# A minibinder against a RimI-like acetylase

The starting design is a helical minibinder of 69 residues that sits against the ribosomal protein S18 acetylase RimI-like enzyme from Propionibacteriales. Every structure and binding effect described here is a computational prediction, not a measurement.

Target sequence: MIIRPVRESDIESLHQNRLCGLTIDETTTLVMSAIDEEHGRDSRFLVAAEKDGGVVGMTTVKRLEHRLCRHRAELGGLVILPVARGTGLARRIVDAAGSHASDWGCSILEVSCRGGTHAEKAYIGLGFQVWGQLPGGYHDHDGLVFDEVRLWTSLPTKTP

Starting design: SMGKLVEKMSAETLIKAIKMALKRQDLPGEVRAYIEKVLELAEKDPEKAKAALRKVMKALLEESKRQAQ

Structure prediction before any mutation:
Amino acid sequence: MIIRPVRESDIESLHQNRLCGLTIDETTTLVMSAIDEEHGRDSRFLVAAEKDGGVVGMTTVKRLEHRLCRHRAELGGLVILPVARGTGLARRIVDAAGSHASDWGCSILEVSCRGGTHAEKAYIGLGFQVWGQLPGGYHDHDGLVFDEVRLWTSLPTKTP
Amino acid sequence: SMGKLVEKMSAETLIKAIKMALKRQDLPGEVRAYIEKVLELAEKDPEKAKAALRKVMKALLEESKRQAQ
Repeated sequence: MIIRPVRESDIESLHQNRLCGLTIDETTTLVMSAIDEEHGRDSRFLVAAEKDGGVVGMTTVKRLEHRLCRHRAELGGLVILPVARGTGLARRIVDAAGSHASDWGCSILEVSCRGGTHAEKAYIGLGFQVWGQLPGGYHDHDGLVFDEVRLWTSLPTKTP
Repeated sequence: SMGKLVEKMSAETLIKAIKMALKRQDLPGEVRAYIEKVLELAEKDPEKAKAALRKVMKALLEESKRQAQ
């Protein structure tokens, strides 16, 4: 199993295993847009792919665009199939995302999630620290309200 | 949103995505022929065809979502 940038050939697996919860054409748009964006931009759509080509996990990582924030990167939603949970895969995916961010010159990796969820607990277990919480920051489609929790971790500085 | 992603895509990437969608969708022959003509024009002048490519991709996304229900 390897962690690598997404390829066009991953579209079918991403759709079939319901990692994104999108239609096949929406998944196509998401993947092709990400590949398009990766050229010369500090952004990656990463997948965890098994030897048979099956995708079992994904995330995105993007360097912040603001002139004063170029040392910061944002981790997108980390998604891991139930069958691949409890295998250390979350740590491996986050480490790979952090490595890309470090290559871009980032020293801070950030993530946001809904408060009081398994996601918050998982990020804390991976070494992220809470730095902010916005009460009621998320309204879901069903009208449920969640806090937005913001977390961060430091990235190692690359030294020659 | 998907619409914002489509707006940011290069013409080359739109062409690839539309071709992939055409292989998957069961479209009326008239609609398929129209889309194939848009793709043909886009190969000659991608930047001129970009607005048409975006409209086609958005329409394919709407159709895909409707069929998934």

Residues are the binder's unless marked as the target's. The design lies along the target helix running from I24 to D36. At one end, R24, Q25 and S64 make polar contacts with target D25, and at the other, S10 and T13 hydrogen-bond to target D36. Between them, M2, L5, M9, M20 and L61 cover the helix face.

1. A21I enlarges a helix 2 alanine that grazes target D25. The change is predicted to weaken binding greatly. I21 presses against target D25, the binder shifts, and L61 and S64 lose contacts. The branched side chain probably needs more room than this site offers.

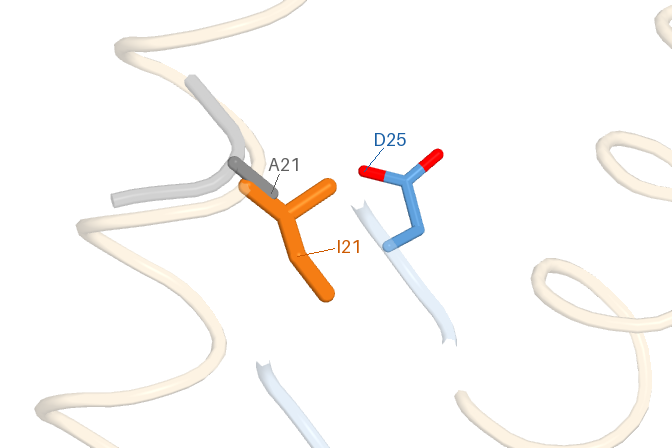
A21I beside target D25, with the old side chain gray, the new one orange and target residues blue. Dashes in these pictures mark polar contacts in a single prediction; a bond that most other predictions lack is treated as absent in the text.

2. L5I alters a helix 1 leucine resting on target L30 and S33. R24E replaces a helix 2 arginine that touches target I24, salt-bridges target D25 and hydrogen-bonds to target T28. Predicted binding outlook: strongly negative. No reliable placement emerges. Repulsion between E24 and target D25 is plausible, though this variant cannot separate the changes.

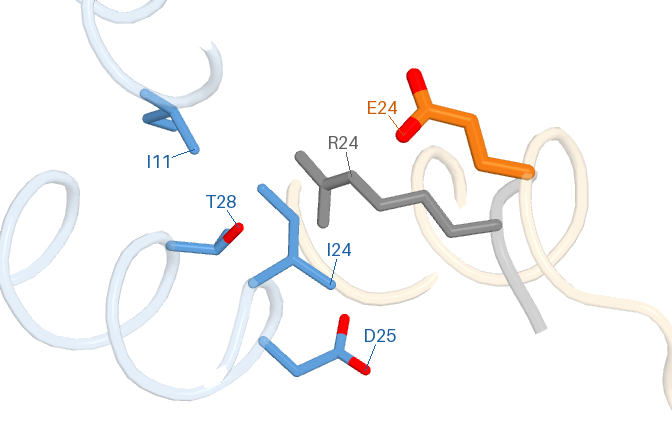
R24E laid onto the earlier pose, with target I11, I24, D25 and T28.

3. Q25M replaces a loop glutamine hydrogen-bonded to target D25. As a result, much predicted affinity is lost. The binder sits differently and M25 finds no lasting partner, probably because methionine cannot donate the bond that the amide supplies.

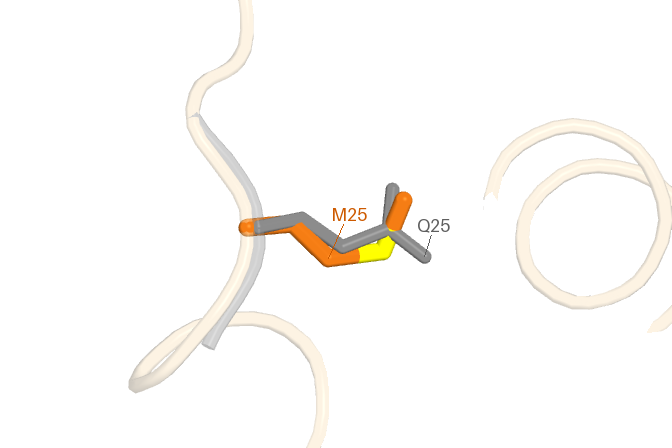
Q25M, with the old binder laid onto the new pose.

4. K65V shortens a helix 4 lysine that skims target T23 and E26. The change improves predicted binding. V65 settles against target E26, where a compact nonpolar group may fit the glutamate's carbon stem better than a mobile lysine does. This variant becomes the incumbent.

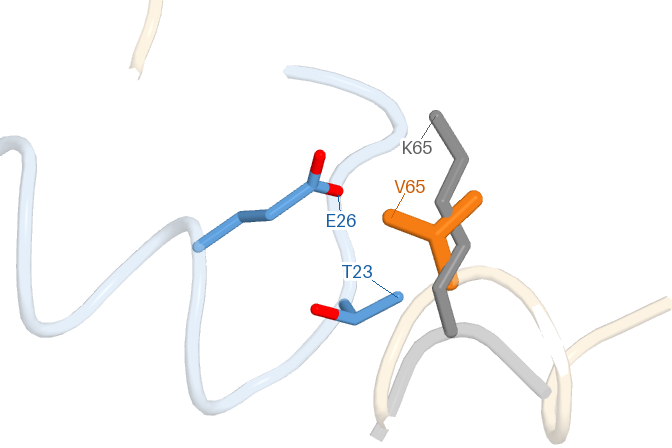
K65V with target T23 and E26.

5. K16R exchanges a helix 2 lysine that salt-bridges target E8 and leans on target M32. Predicted binding outlook: likely neutral. Arginine keeps both contacts, suggesting that either long, positive side chain serves. The incumbent retains K16.

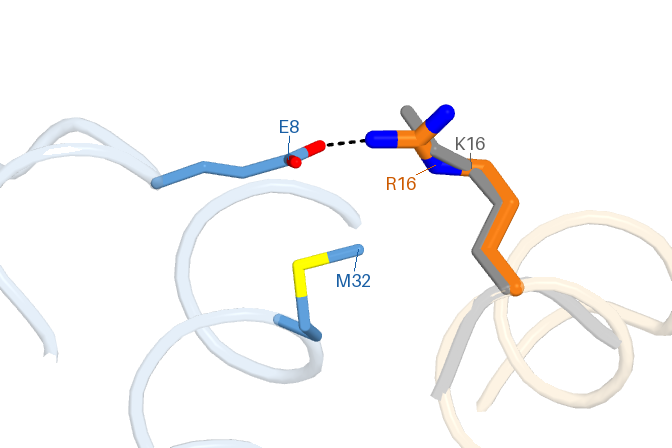
K16R with target E8 and M32.

6. A68L enlarges an alanine near the end of helix 4, just within reach of target T23. Modelled affinity is lost as a result. L68 rests on target T23, but V65 leaves target E26, apparently a poor trade.

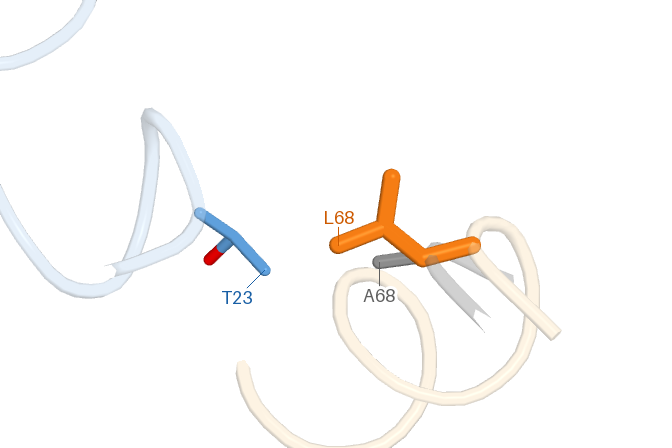
A68L with target T23.

7. S10Y replaces the loop serine that holds target D36 through backbone and side-chain hydrogen bonds. The change sharply weakens computed binding. Y10 makes no stable contact, the binder moves, and V65 parts from target E26. The ring likely carries its hydroxyl too far out to stand in for serine's.

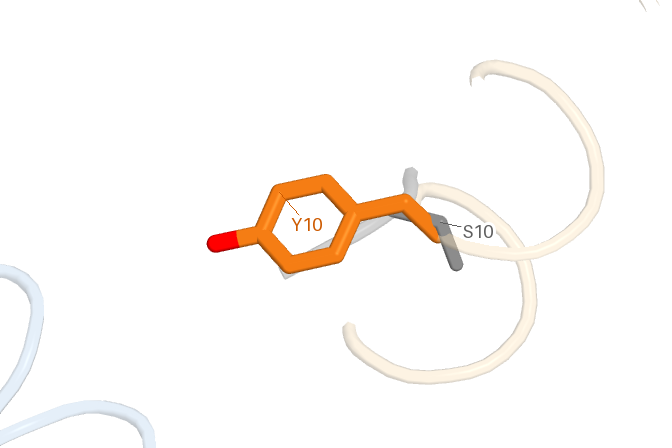
S10Y, with the old binder laid onto the new pose.

8. S10A removes the hydroxyl bonded to target D36, while M20W enlarges a helix 2 methionine lying on target T28. Predicted binding outlook: strongly negative. The complex has no dependable arrangement. The missing bond, crowding by tryptophan, or both could be responsible.

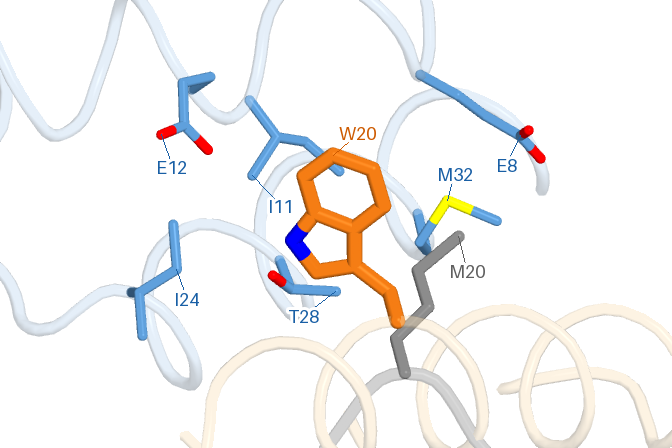
M20W with target E8, I11, E12, I24, T28 and M32.

9. K8L replaces a helix 1 lysine that brushes target D36 and E65, and V65A trims the valine on target E26. As a result, predicted affinity is lost. L8 has no steady partner and A65 only grazes target T23. M20 gains target M32, but L61 loses target T29 and S64 its bond to target T23. Losing the valine's packing probably contributes.

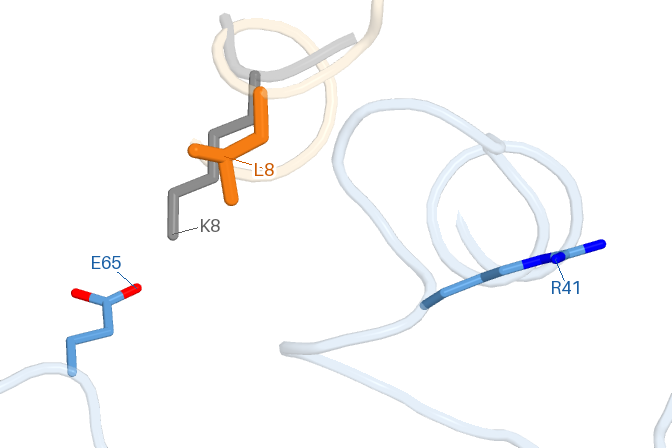
K8L with target R41 and E65.

10. S10K and T13R replace both residues hydrogen-bonded to target D36, with T13 on helix 2 also touching target M32. The pair is expected to weaken binding severely. No convincing pose remains. Positive charge might seem to suit an aspartate, but these side chains are probably too long for so close an approach.

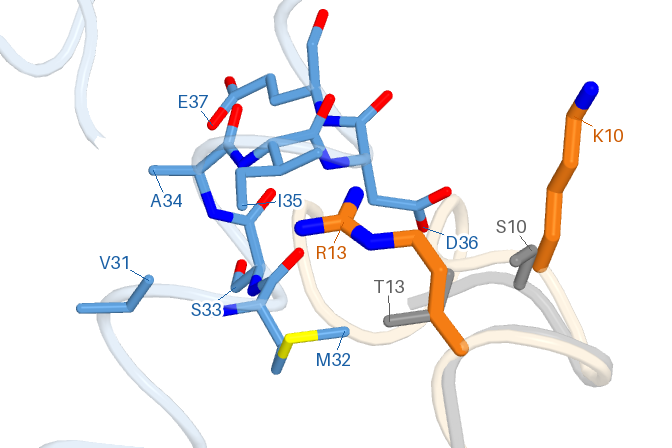
T13R and S10K laid onto the earlier pose, with target M32, S33, D36 and their neighbours.

11. T13L replaces only the threonine, which touches target M32 and bonds to target D36. Predicted binding outlook: strongly negative. Leucine still meets both residues but makes no hydrogen bond. Added bulk may matter as much as the missing hydroxyl, or more; the contacts do not settle it.

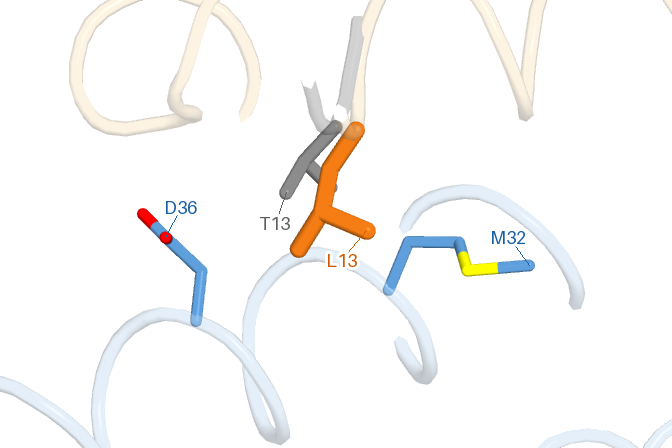
T13L with target M32 and D36.

12. K8I replaces the lysine at the fringe of target D36 and E65. Computed affinity is neither gained nor lost. I8 only brushes target R41, so the position seems peripheral, which points toward V65A as the liability in variant 9. The incumbent retains K8.

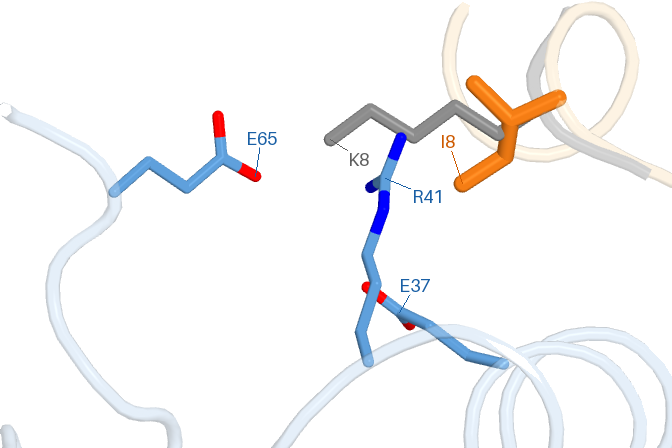
K8I with target E37, R41 and E65.

13. A17D puts a charge on a helix 2 alanine that lightly touches target T28. The change greatly weakens predicted binding. The binder cannot be placed with confidence, perhaps because a carboxylate here would be buried without a compensating partner.

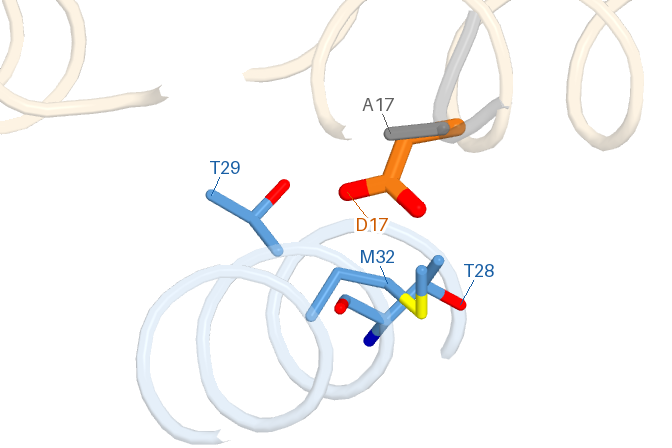
A17D laid onto the earlier pose, with target T28, T29 and M32.

14. A21Q adds an amide where alanine grazes target D25, and Q25M removes the amide bonded to that aspartate. Predicted binding outlook: strongly negative. Q21 lies against target D25 without a hydrogen bond, and M25 scarcely reaches it. The relocated amide apparently cannot replace the original.

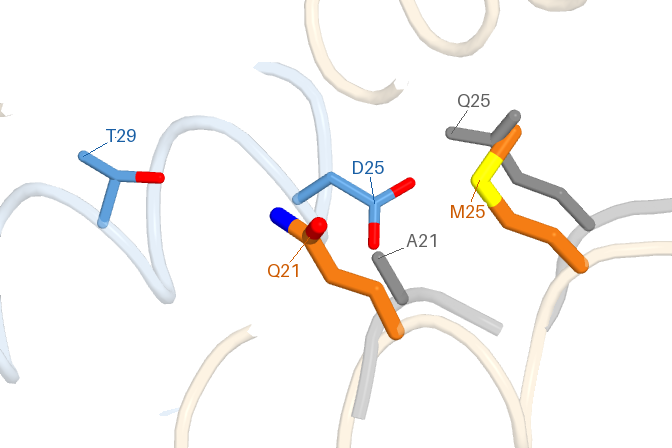
A21Q and Q25M with target D25 and T29.

15. T13A trims the threonine that touches target M32 and bonds to target D36, while A17T enlarges the alanine near target T28. As a result, predicted affinity is gained. A13 still contacts target D36, T17 fits against target T29 and M32, and M9 and M20 both pick up target M32. Fuller packing seems to outweigh the lost hydrogen bond, although neither change can be credited alone. That bond is dispensable here, making bulk the likelier fault of T13L. This variant, which also carries K65V, becomes the incumbent.

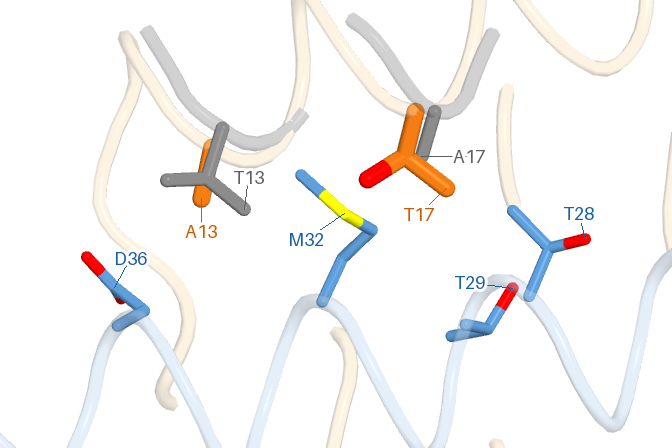
T13A and A17T with target T28, T29, M32 and D36.

16. L5I, now alone, reshapes the leucine on target L30 and S33. It has no appreciable effect on modelled binding. I5 only skims target T29, L30 and S33, so looser packing seems tolerable here. This implicates R24E in variant 2, though the background differs. The incumbent retains L5.

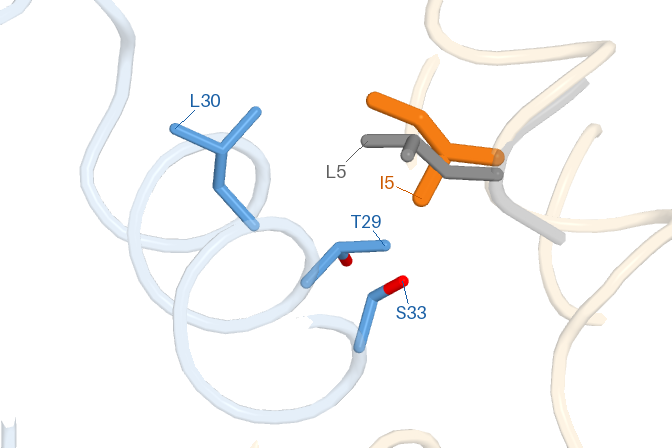
L5I with target T29, L30 and S33.

17. A21I enlarges the alanine beside target D25, and A59M replaces a helix 4 alanine with no regular target contact. Predicted binding outlook: likely negative. I21 grazes target D25 and T28, while M59 stays unengaged. M20 reaches target E8, and M57 takes over target D25 and E26 as L61 loses both, along with target T29. The echo of variant 1 suggests that I21 displaces helix 4 from its seat.

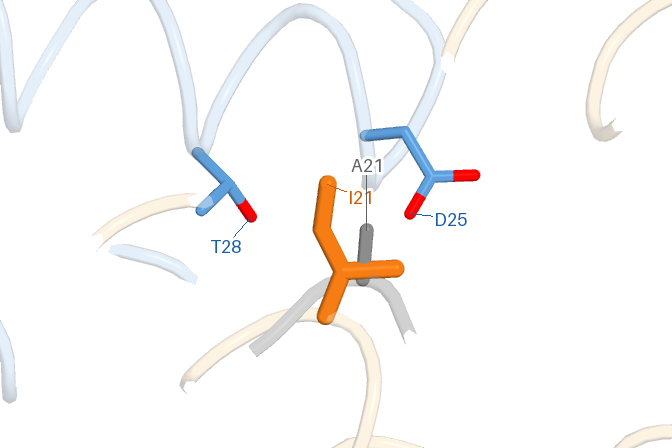
A21I with target D25 and T28.

18. A21I again replaces the alanine near target D25, while V65K restores lysine in place of the valine on target E26. Predicted affinity is lost as a result. I21 meets target D25 and K65 finds no stable partner. M57 and L60 move onto the target, L61 leaves target D25 and E26, and Q25 loses its hydrogen bond. Crowding at position 21 and the missing valine may both contribute.

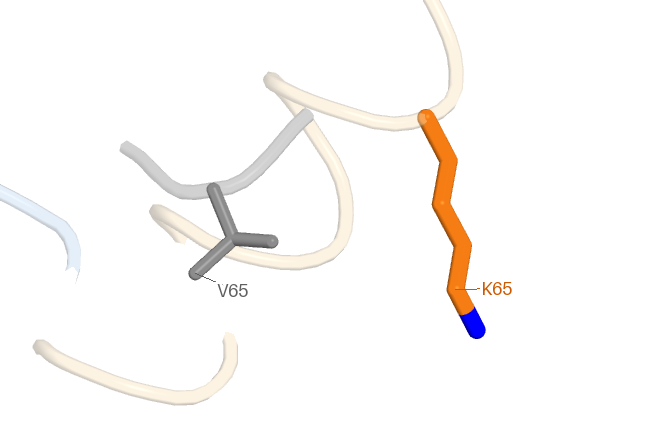
V65K, with the old binder laid onto the new pose.

The best design overall is variant 15, carrying T13A, A17T and K65V. It is predicted to bind better than the start, and its interface is modelled with confidence.

Final design: SMGKLVEKMSAEALIKTIKMALKRQDLPGEVRAYIEKVLELAEKDPEKAKAALRKVMKALLEESVRQAQ

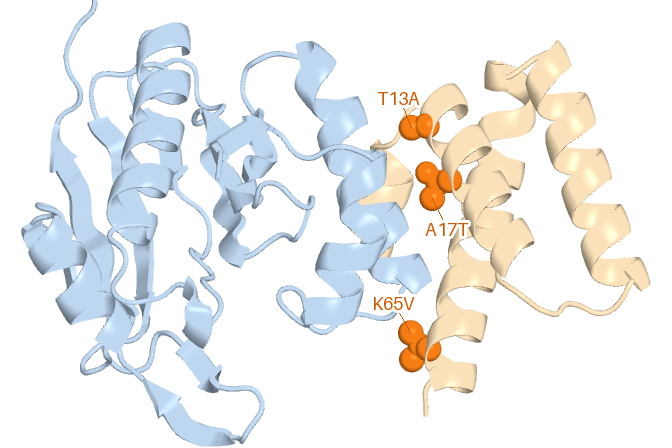
The whole final complex, with the target pale blue, the binder pale orange and side chains that differ from the start as orange spheres.

The predictions favor a binder that covers the target helix with close packing and meets the aspartate at each end with polar groups. Target D25 takes a salt bridge from R24 and hydrogen bonds from Q25 and S64. Target D36 is best served by serine at binder position 10 and a small residue at 13, while target E8 accepts lysine or arginine at binder position 16.

Between the ends, the favored arrangement pairs A13 with T17 and gathers M9 and M20 around target M32. L61 and a compact V65 cover target E26. Binder positions 5 and 8 tolerate isoleucine without gain.

The predictions argue against bulk at binder positions 10, 13, 21 and 68, methionine in place of the amide at 25, and negative charge at 17 and probably 24. A larger side chain can make a new contact and still lower expected affinity when established contacts are lost elsewhere.